Designing a minibinder against an EthD family reductase

The target is an EthD family reductase from Actinomycetota, possibly a single domain of it. Its site combines a helix with an adjoining loop and offers both hydrophobic side chains and exposed backbone.

Target sequence: MAKGVFLAFSNAANDQVHEEYNEWYDNVHMKEVLALPGVISARRFKLANAQIMPGDDAGGRNYLALYEVEVENWEDLARVQQQGFADGNITINTDLLQLDPMVQTMVFEEITAETRG

Starting binder, 63 residues in three helices: MSEKDRRLARRVGEELAEFFGPIMAKQFEEAVKSMLENGDFGDLTPDQKDLVRKLAKKILAED

The predicted pose of the binder on its target:
């Protein structure tokens, strides 16, 4: 078993729909991803109003979904995610989700874990 | 099917592959071809049809 995180960076389709985008993401999309094999938990974040490098903007993607995952191999996770999108089991609401720039995803394997104290 | 039509279908698939992976990309390439030949996207869900339409519109506007 390997542990890691699946990250999805995205934005609301336009300035008028942030609230609806976040409601859909929290109540529909995130739960669809959580239902995939190997996905353990989910947390969502908004880009903070100050960055270490002033003006950093996350490539125009204001929101991060972080999913903790445990898998036997990373190819299986990639396959179930790709299939979930293809089957329509993970929905993409094109009125709420920005398509340009498109969502960006990345998977990282955990190599070190430490807790303060 | 014209070369223009095949290029559109491939471009939709390429955009999707970058973000959602090759399975959805292939599915959508075939759906675009089906729409252009037969007037029917096939088995796509309503939100998937919307995504294909928006990507195709974007690509055609770039020409």

At the start, binder F19, F20, M24 and L51 covered a mostly hydrophobic patch made of target F85, A86, I92, T94, L99, M102 and V103. Binder Q27, D47, Q48 and K54 added polar contacts. All complexes were modelled, so the structures and binding outcomes are predictions rather than measurements. Each candidate was built on, and compared with, the best design so far, called the incumbent. Changes always refer to the binder.

1. F20M+D47F. In helix 1, F20 lay against target F85, I92, M102 and V103, while D47 in helix 3 hydrogen bonded to the target's I92 backbone. The candidate scored below the incumbent and could not be placed reliably. Losing the ring, the polar anchor or both may have been responsible.

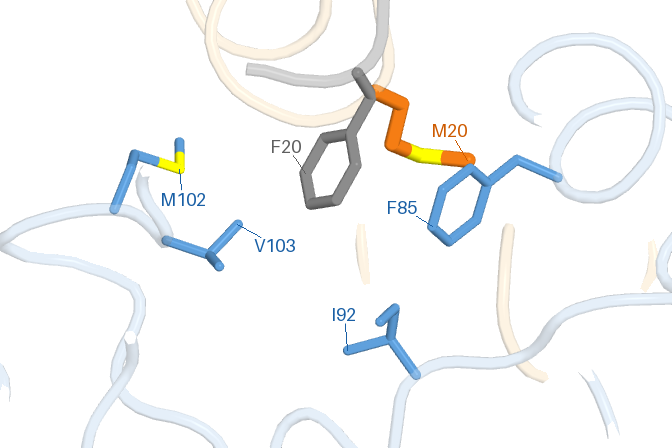
F20M beside target F85, I92, M102 and V103, with the old side chain gray, the new one orange and target residues blue. Dashes in these pictures mark polar contacts in a single prediction; the text goes by what most predictions agree on, which may be fewer bonds.

2. R10E. R10, in helix 1, had no lasting contact with the target. Reversing its charge left predicted binding about level, and the incumbent stayed. E10 made no steady contact either, which probably explains the indifference, although binder D50 now touched target T94.

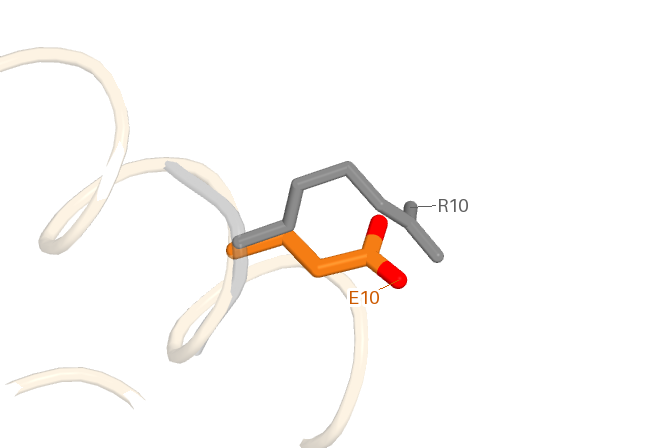
R10E, with no target residue close enough to draw.

3. L51Q. From helix 3, L51 rested on target T94 and L99. The result was a large predicted loss, with no dependable binding mode. A polar amide is probably a poor substitute for leucine on this greasy part of the loop.

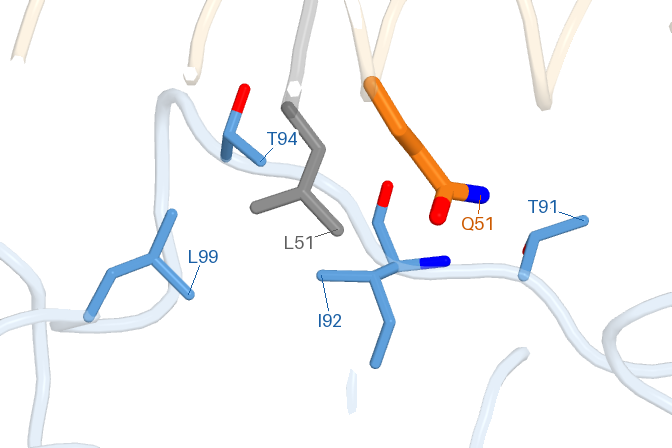
L51Q near target T91, I92, T94 and L99.

4. F20D+Q48D. F20 sat in the hydrophobic patch, and Q48 in helix 3 hydrogen bonded to the backbone of target F85 and A86. This pair scored far below the incumbent, and its placement was uncertain. Burying a carboxylate is costly, and aspartate cannot donate hydrogen bonds as glutamine does, so either change could have contributed.

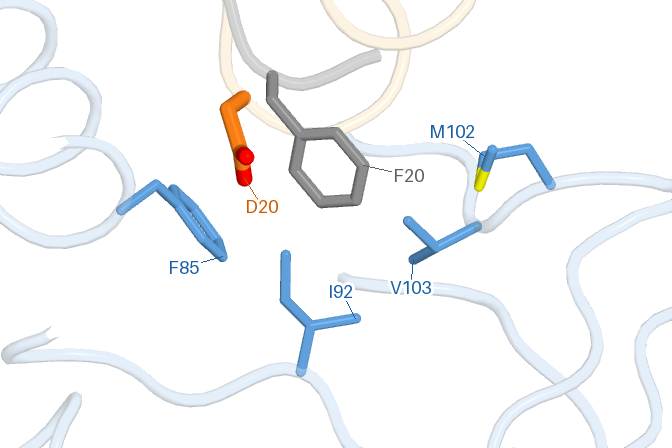
F20D, laid onto the earlier design's pose, with target F85, I92, M102 and V103.

5. K54L. K54 in helix 3 hydrogen bonded to target T94 and its backbone, leaned on T94 and L99, and formed a salt bridge with D95. Leucine was expected to hurt, and the model settled on no clear arrangement. The likely cause was removal of the amino group that made the polar contacts.

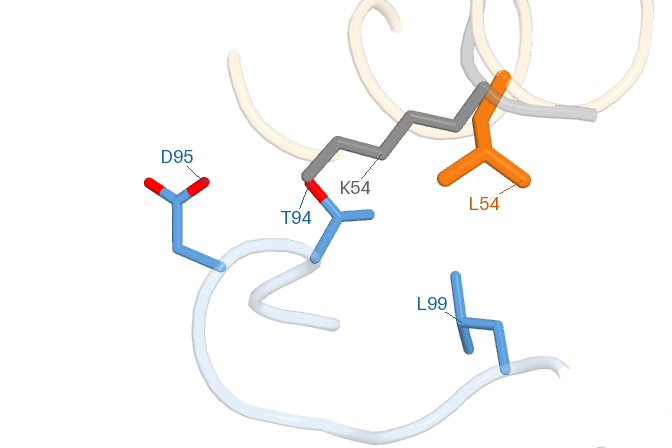
K54L with target T94, D95 and L99.

6. Q48A. The Q48 side chain reached the backbone of target F85 and A86. With alanine, the modelled interaction got weaker and the binder's position became doubtful. A methyl group presumably offered neither the hydrogen bonding nor the bulk of glutamine.

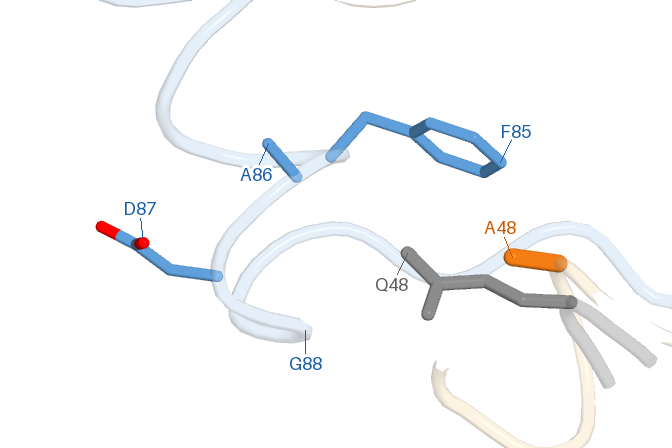
Q48A near target F85, A86, D87 and G88.

7. T45P. T45, in the loop before helix 3, only grazed target G88. Proline brought a predicted gain and was carried forward. It also just brushed G88, but binder L16 now met target M102, and F19 reached F85 and T105. Meanwhile, binder F20 lost V103, P22 lost Q82, and Q27 lost its hydrogen bond to A86. A stiffer loop may have seated the helices differently.

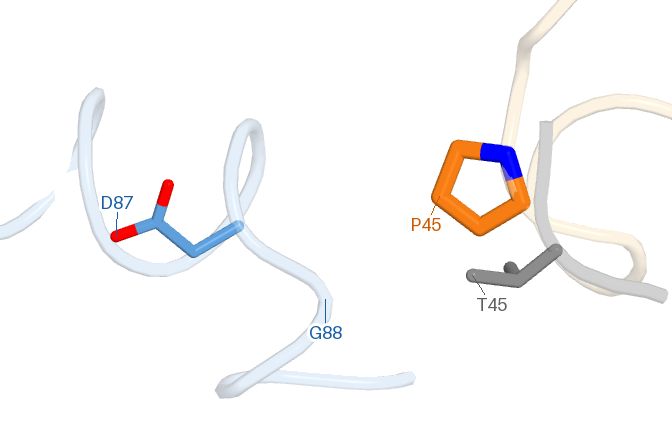
T45P beside target D87 and G88.

8. I23E+L55K. I23 in helix 2 hydrogen bonded through its backbone to target Q82, and L55 in helix 3 had no steady partner. The candidate was superior by the score, so both changes were kept. K55 lay along target L99 and hydrogen bonded to its backbone, while E23 hardly met Q82 and binder M24 left A86. The new lysine contacts are a plausible reason, but neither change was tested alone.

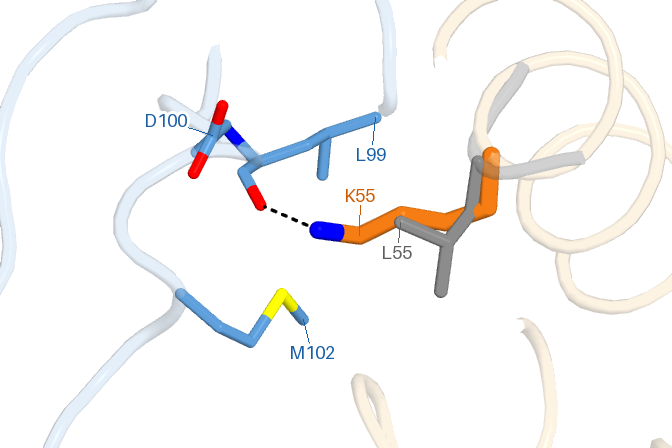
L55K with target L99, D100 and M102.

9. A17G+F19P. Both sat in helix 1, where A17 made no regular contact and F19 spanned target F85, I92, M102, V103 and T105. Together the changes were a predicted loss. P19 retained only M102 and V103, and G17 found no partner. Glycine and proline both tend to destabilize helices, which may have mattered more than the smaller footprint.

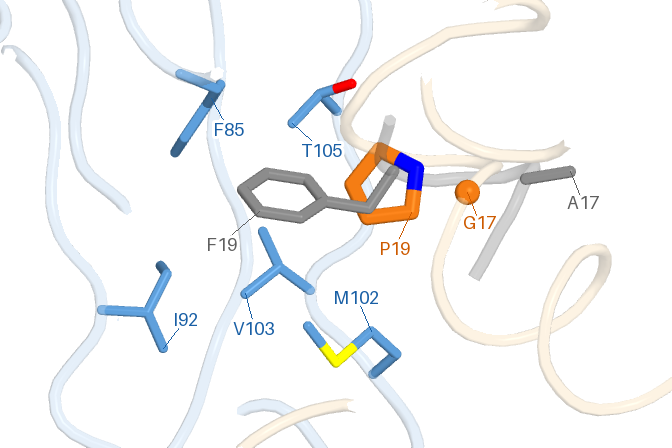
F19P and A17G with target F85, I92, M102, V103 and T105.

10. D50Q+K54H. In helix 3, D50 touched target T94, and K54 engaged T94, D95 and L99. The modelled interaction got much weaker. Q50 scarcely reached T94, and H54 kept only L99. Histidine is shorter than lysine and mostly neutral, which would explain the missing hydrogen bonds and salt bridge, though D50Q may share the blame.

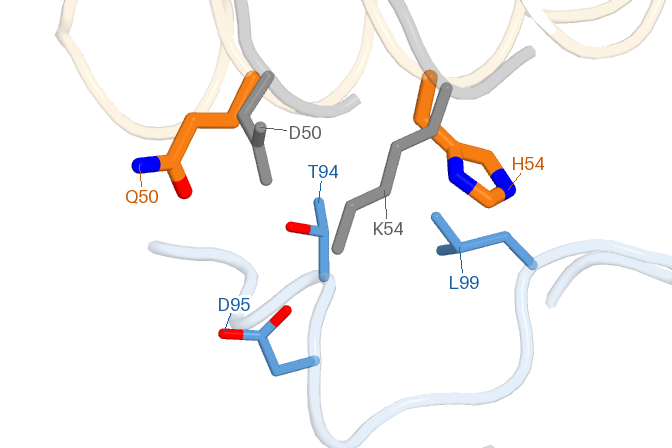
K54H and D50Q with target T94, D95 and L99.

11. D47S+K55I. D47 contacted target T91 and hydrogen bonded to the I92 backbone, while K55 lay on L99 and bonded to its backbone. The candidate was far inferior by the score. S47 only skimmed I92, and I55 touched L99 and M102. Binder L16 also lost M102, and K58 lost its salt bridge to target D100. Hydrophobic contact apparently could not offset the polar losses, but the two changes cannot be separated.

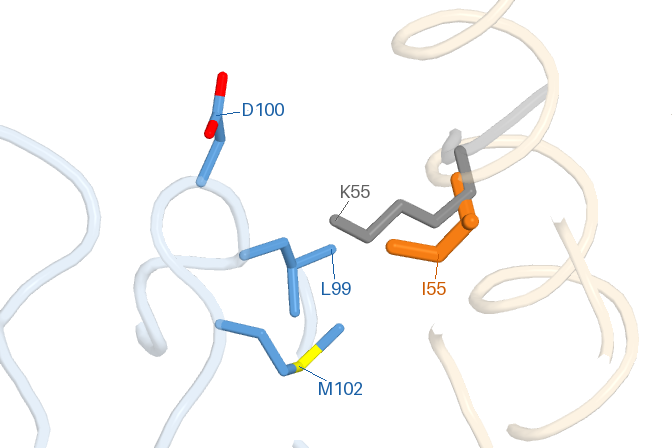
K55I near target L99, D100 and M102.

12. K54E. Lysine here paired with target D95, hydrogen bonded to T94 and touched L99. The charge reversal scored below the incumbent. E54 held on to L99 alone, and binder K58 moved from target D100 to L99. An acid probably suits this acidic stretch of the target poorly.

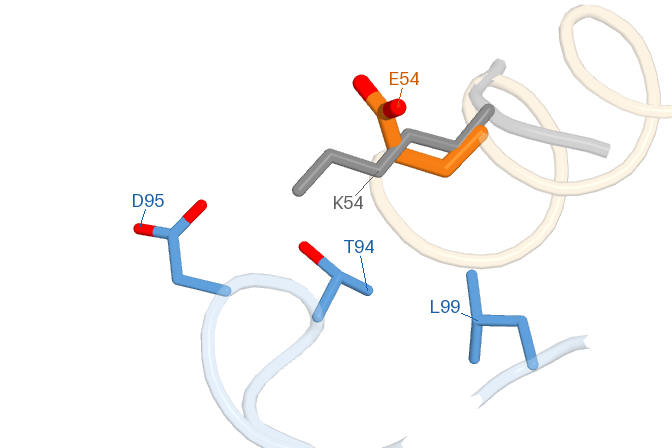
K54E with target T94, D95 and L99.

13. L51M. In the incumbent, L51 nestled against target L99 and M102. Methionine made no real difference to the score and was not kept. It maintained contact with L99, while binder E18 gained a backbone hydrogen bond to target T105 and D47 lost T91. Set beside L51Q, this suggests that hydrophobic character mattered more than exact shape.

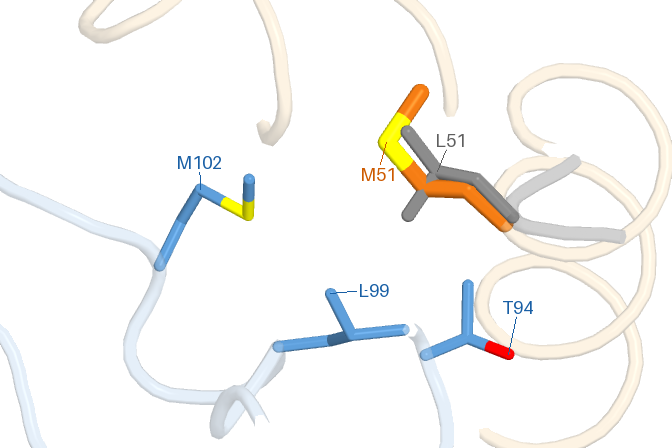
L51M with target T94, L99 and M102.

14. Q27R. By now Q27, in helix 2, had no persistent target contact. Arginine was expected to help, and it joined the incumbent. R27 itself only brushed target A86, but binder M24 regained A86, and D47 and L51 pressed against I92 as F19 let go of it. The benefit may have been indirect, since the arginine's own contact explains little.

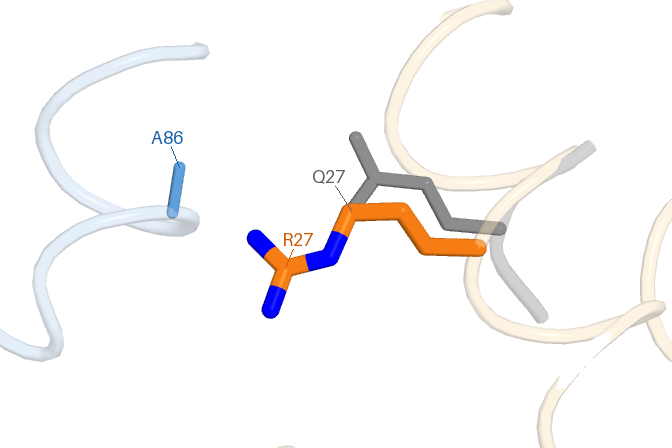
Q27R beside target A86.

15. K54R. K54 still bonded to target T94 and its backbone, paired with D95 and lay on L99. The swap gave a predicted loss. R54 preserved everything except the hydrogen bond to the T94 backbone. Positive charge alone thus seemed insufficient, perhaps because lysine's compact tip fitted where a broad guanidinium group did not.

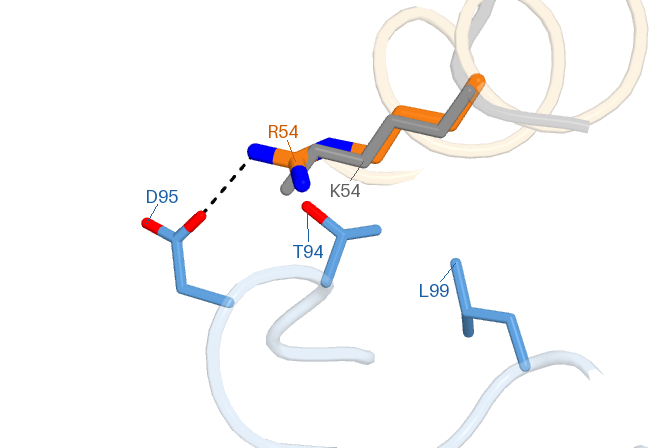
K54R with target T94, D95 and L99.

16. K58I+E62R. Near the end of helix 3, K58 touched target D100 and formed a salt bridge with it, while E62 put a like charge near that same aspartate. The pair scored above the incumbent and replaced it. R62 took over the salt bridge, and I58 settled against L99 and D100. Binder E18 gained hydrogen bonds to target T105, although E15 drew close to D100. Trading a repulsion for added hydrophobic contact is a reasonable explanation, with the credit belonging to the pair.

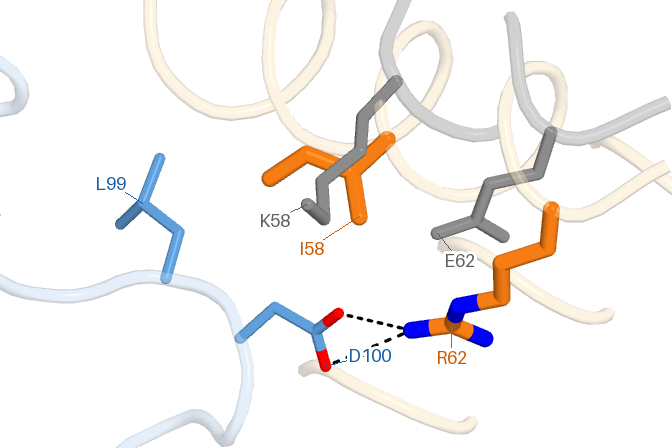
K58I and E62R with target L99 and D100.

17. F19V+Q48L. F19 covered target F85, I92, M102, V103 and T105, and Q48 hydrogen bonded to the F85 backbone. Predicted binding was essentially unchanged, so the incumbent stood. V19 reached only M102 and V103, L48 was marginally in touch with F85, and binder L51 picked up M102. The contacts do not explain this tolerance, but neither the ring nor the amide appeared indispensable here.

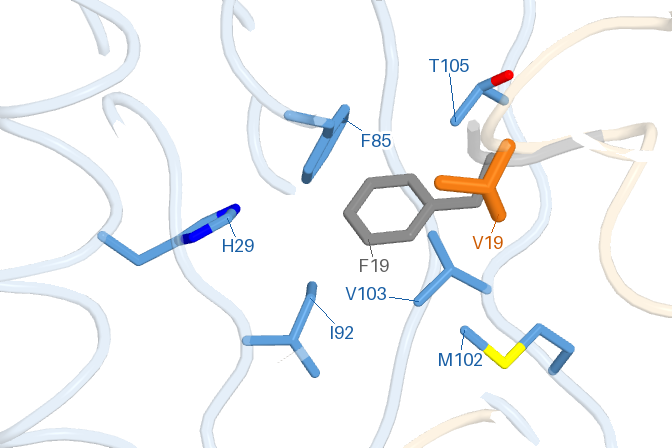
F19V with target H29, F85, I92, M102, V103 and T105.

18. A25R+Q48L. A25 in helix 2 had no stable target contact, and Q48 bonded to the target's F85 backbone. This candidate was inferior by the score. R25 found no partner, L48 again only grazed F85, and binder E18 lost contacts with target Q104 and T105. Because Q48L was also in the previous, level candidate, the loss cannot be pinned on it alone.

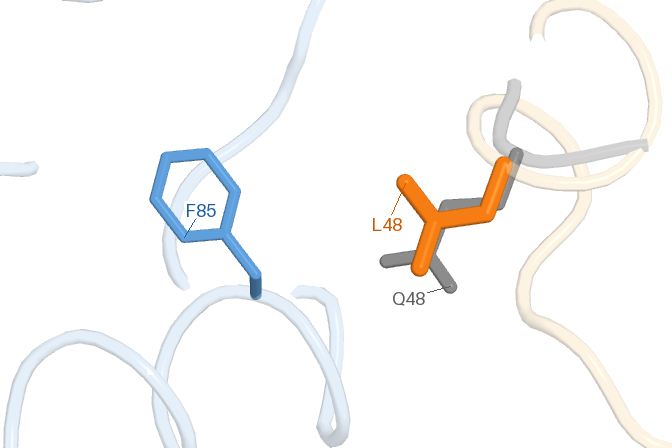
Q48L beside target F85.

19. K55Y. K55 hydrogen bonded to the backbone of target L99. Tyrosine scored about even with the incumbent and was not adopted. Y55 lay against L99 without that bond. Binder R27 gained a hydrogen bond to the target's A86 backbone, while E18 lost Q104 and its own backbone bond to T105. The gains and losses may have roughly cancelled.

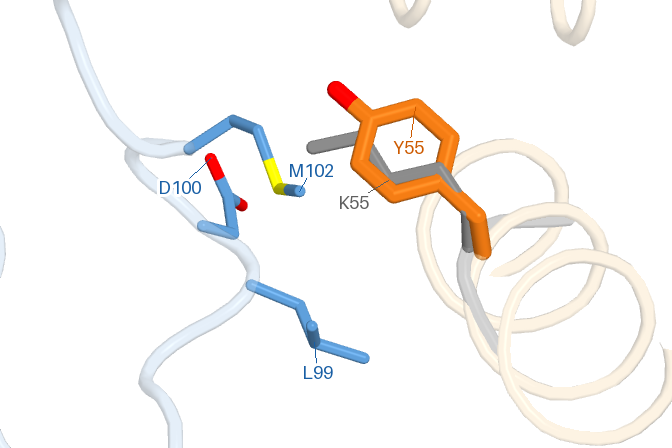
K55Y with target L99, D100 and M102.

The best design was candidate 16, carrying I23E+Q27R+T45P+L55K+K58I+E62R. It scored far above the start, and its interface was predicted with confidence.

Final sequence: MSEKDRRLARRVGEELAEFFGPEMAKRFEEAVKSMLENGDFGDLPPDQKDLVRKKAKIILARD

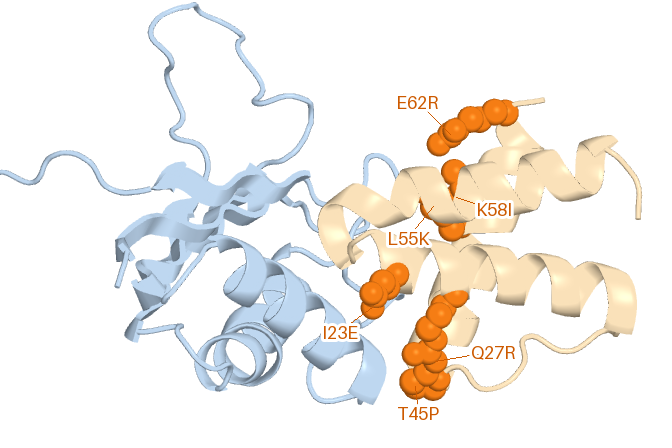
The final complex, with the target pale blue, the binder pale orange and side chains that differ from the start as orange spheres.

Against this target, the predictions favor a hydrophobic centre with well-placed polar groups around it. Binder L16, F19, F20 and M24 covered target F85, A86, I92, M102 and V103, and position 51 needed a nonpolar residue, leucine or methionine, against L99. The clearest preference was for lysine at 54, facing target T94 and D95, where every replacement tried was a predicted loss.

The models also favor proline at 45, arginine at 27, and the pairs E23 with K55 and I58 with R62, the latter meeting target L99 and D100. Tyrosine served about as well as lysine at 55. Binder E18, D47 and Q48 hydrogen bonded to the target backbone at T105, I92 and F85, although Q48 could become leucine alongside F19V.

The predictions argue against glutamine at 51, alanine at 48, and acids facing target D95 or D100. On weaker evidence from paired changes, they also discourage replacing F20 or D47 and putting glycine or proline inside helix 1.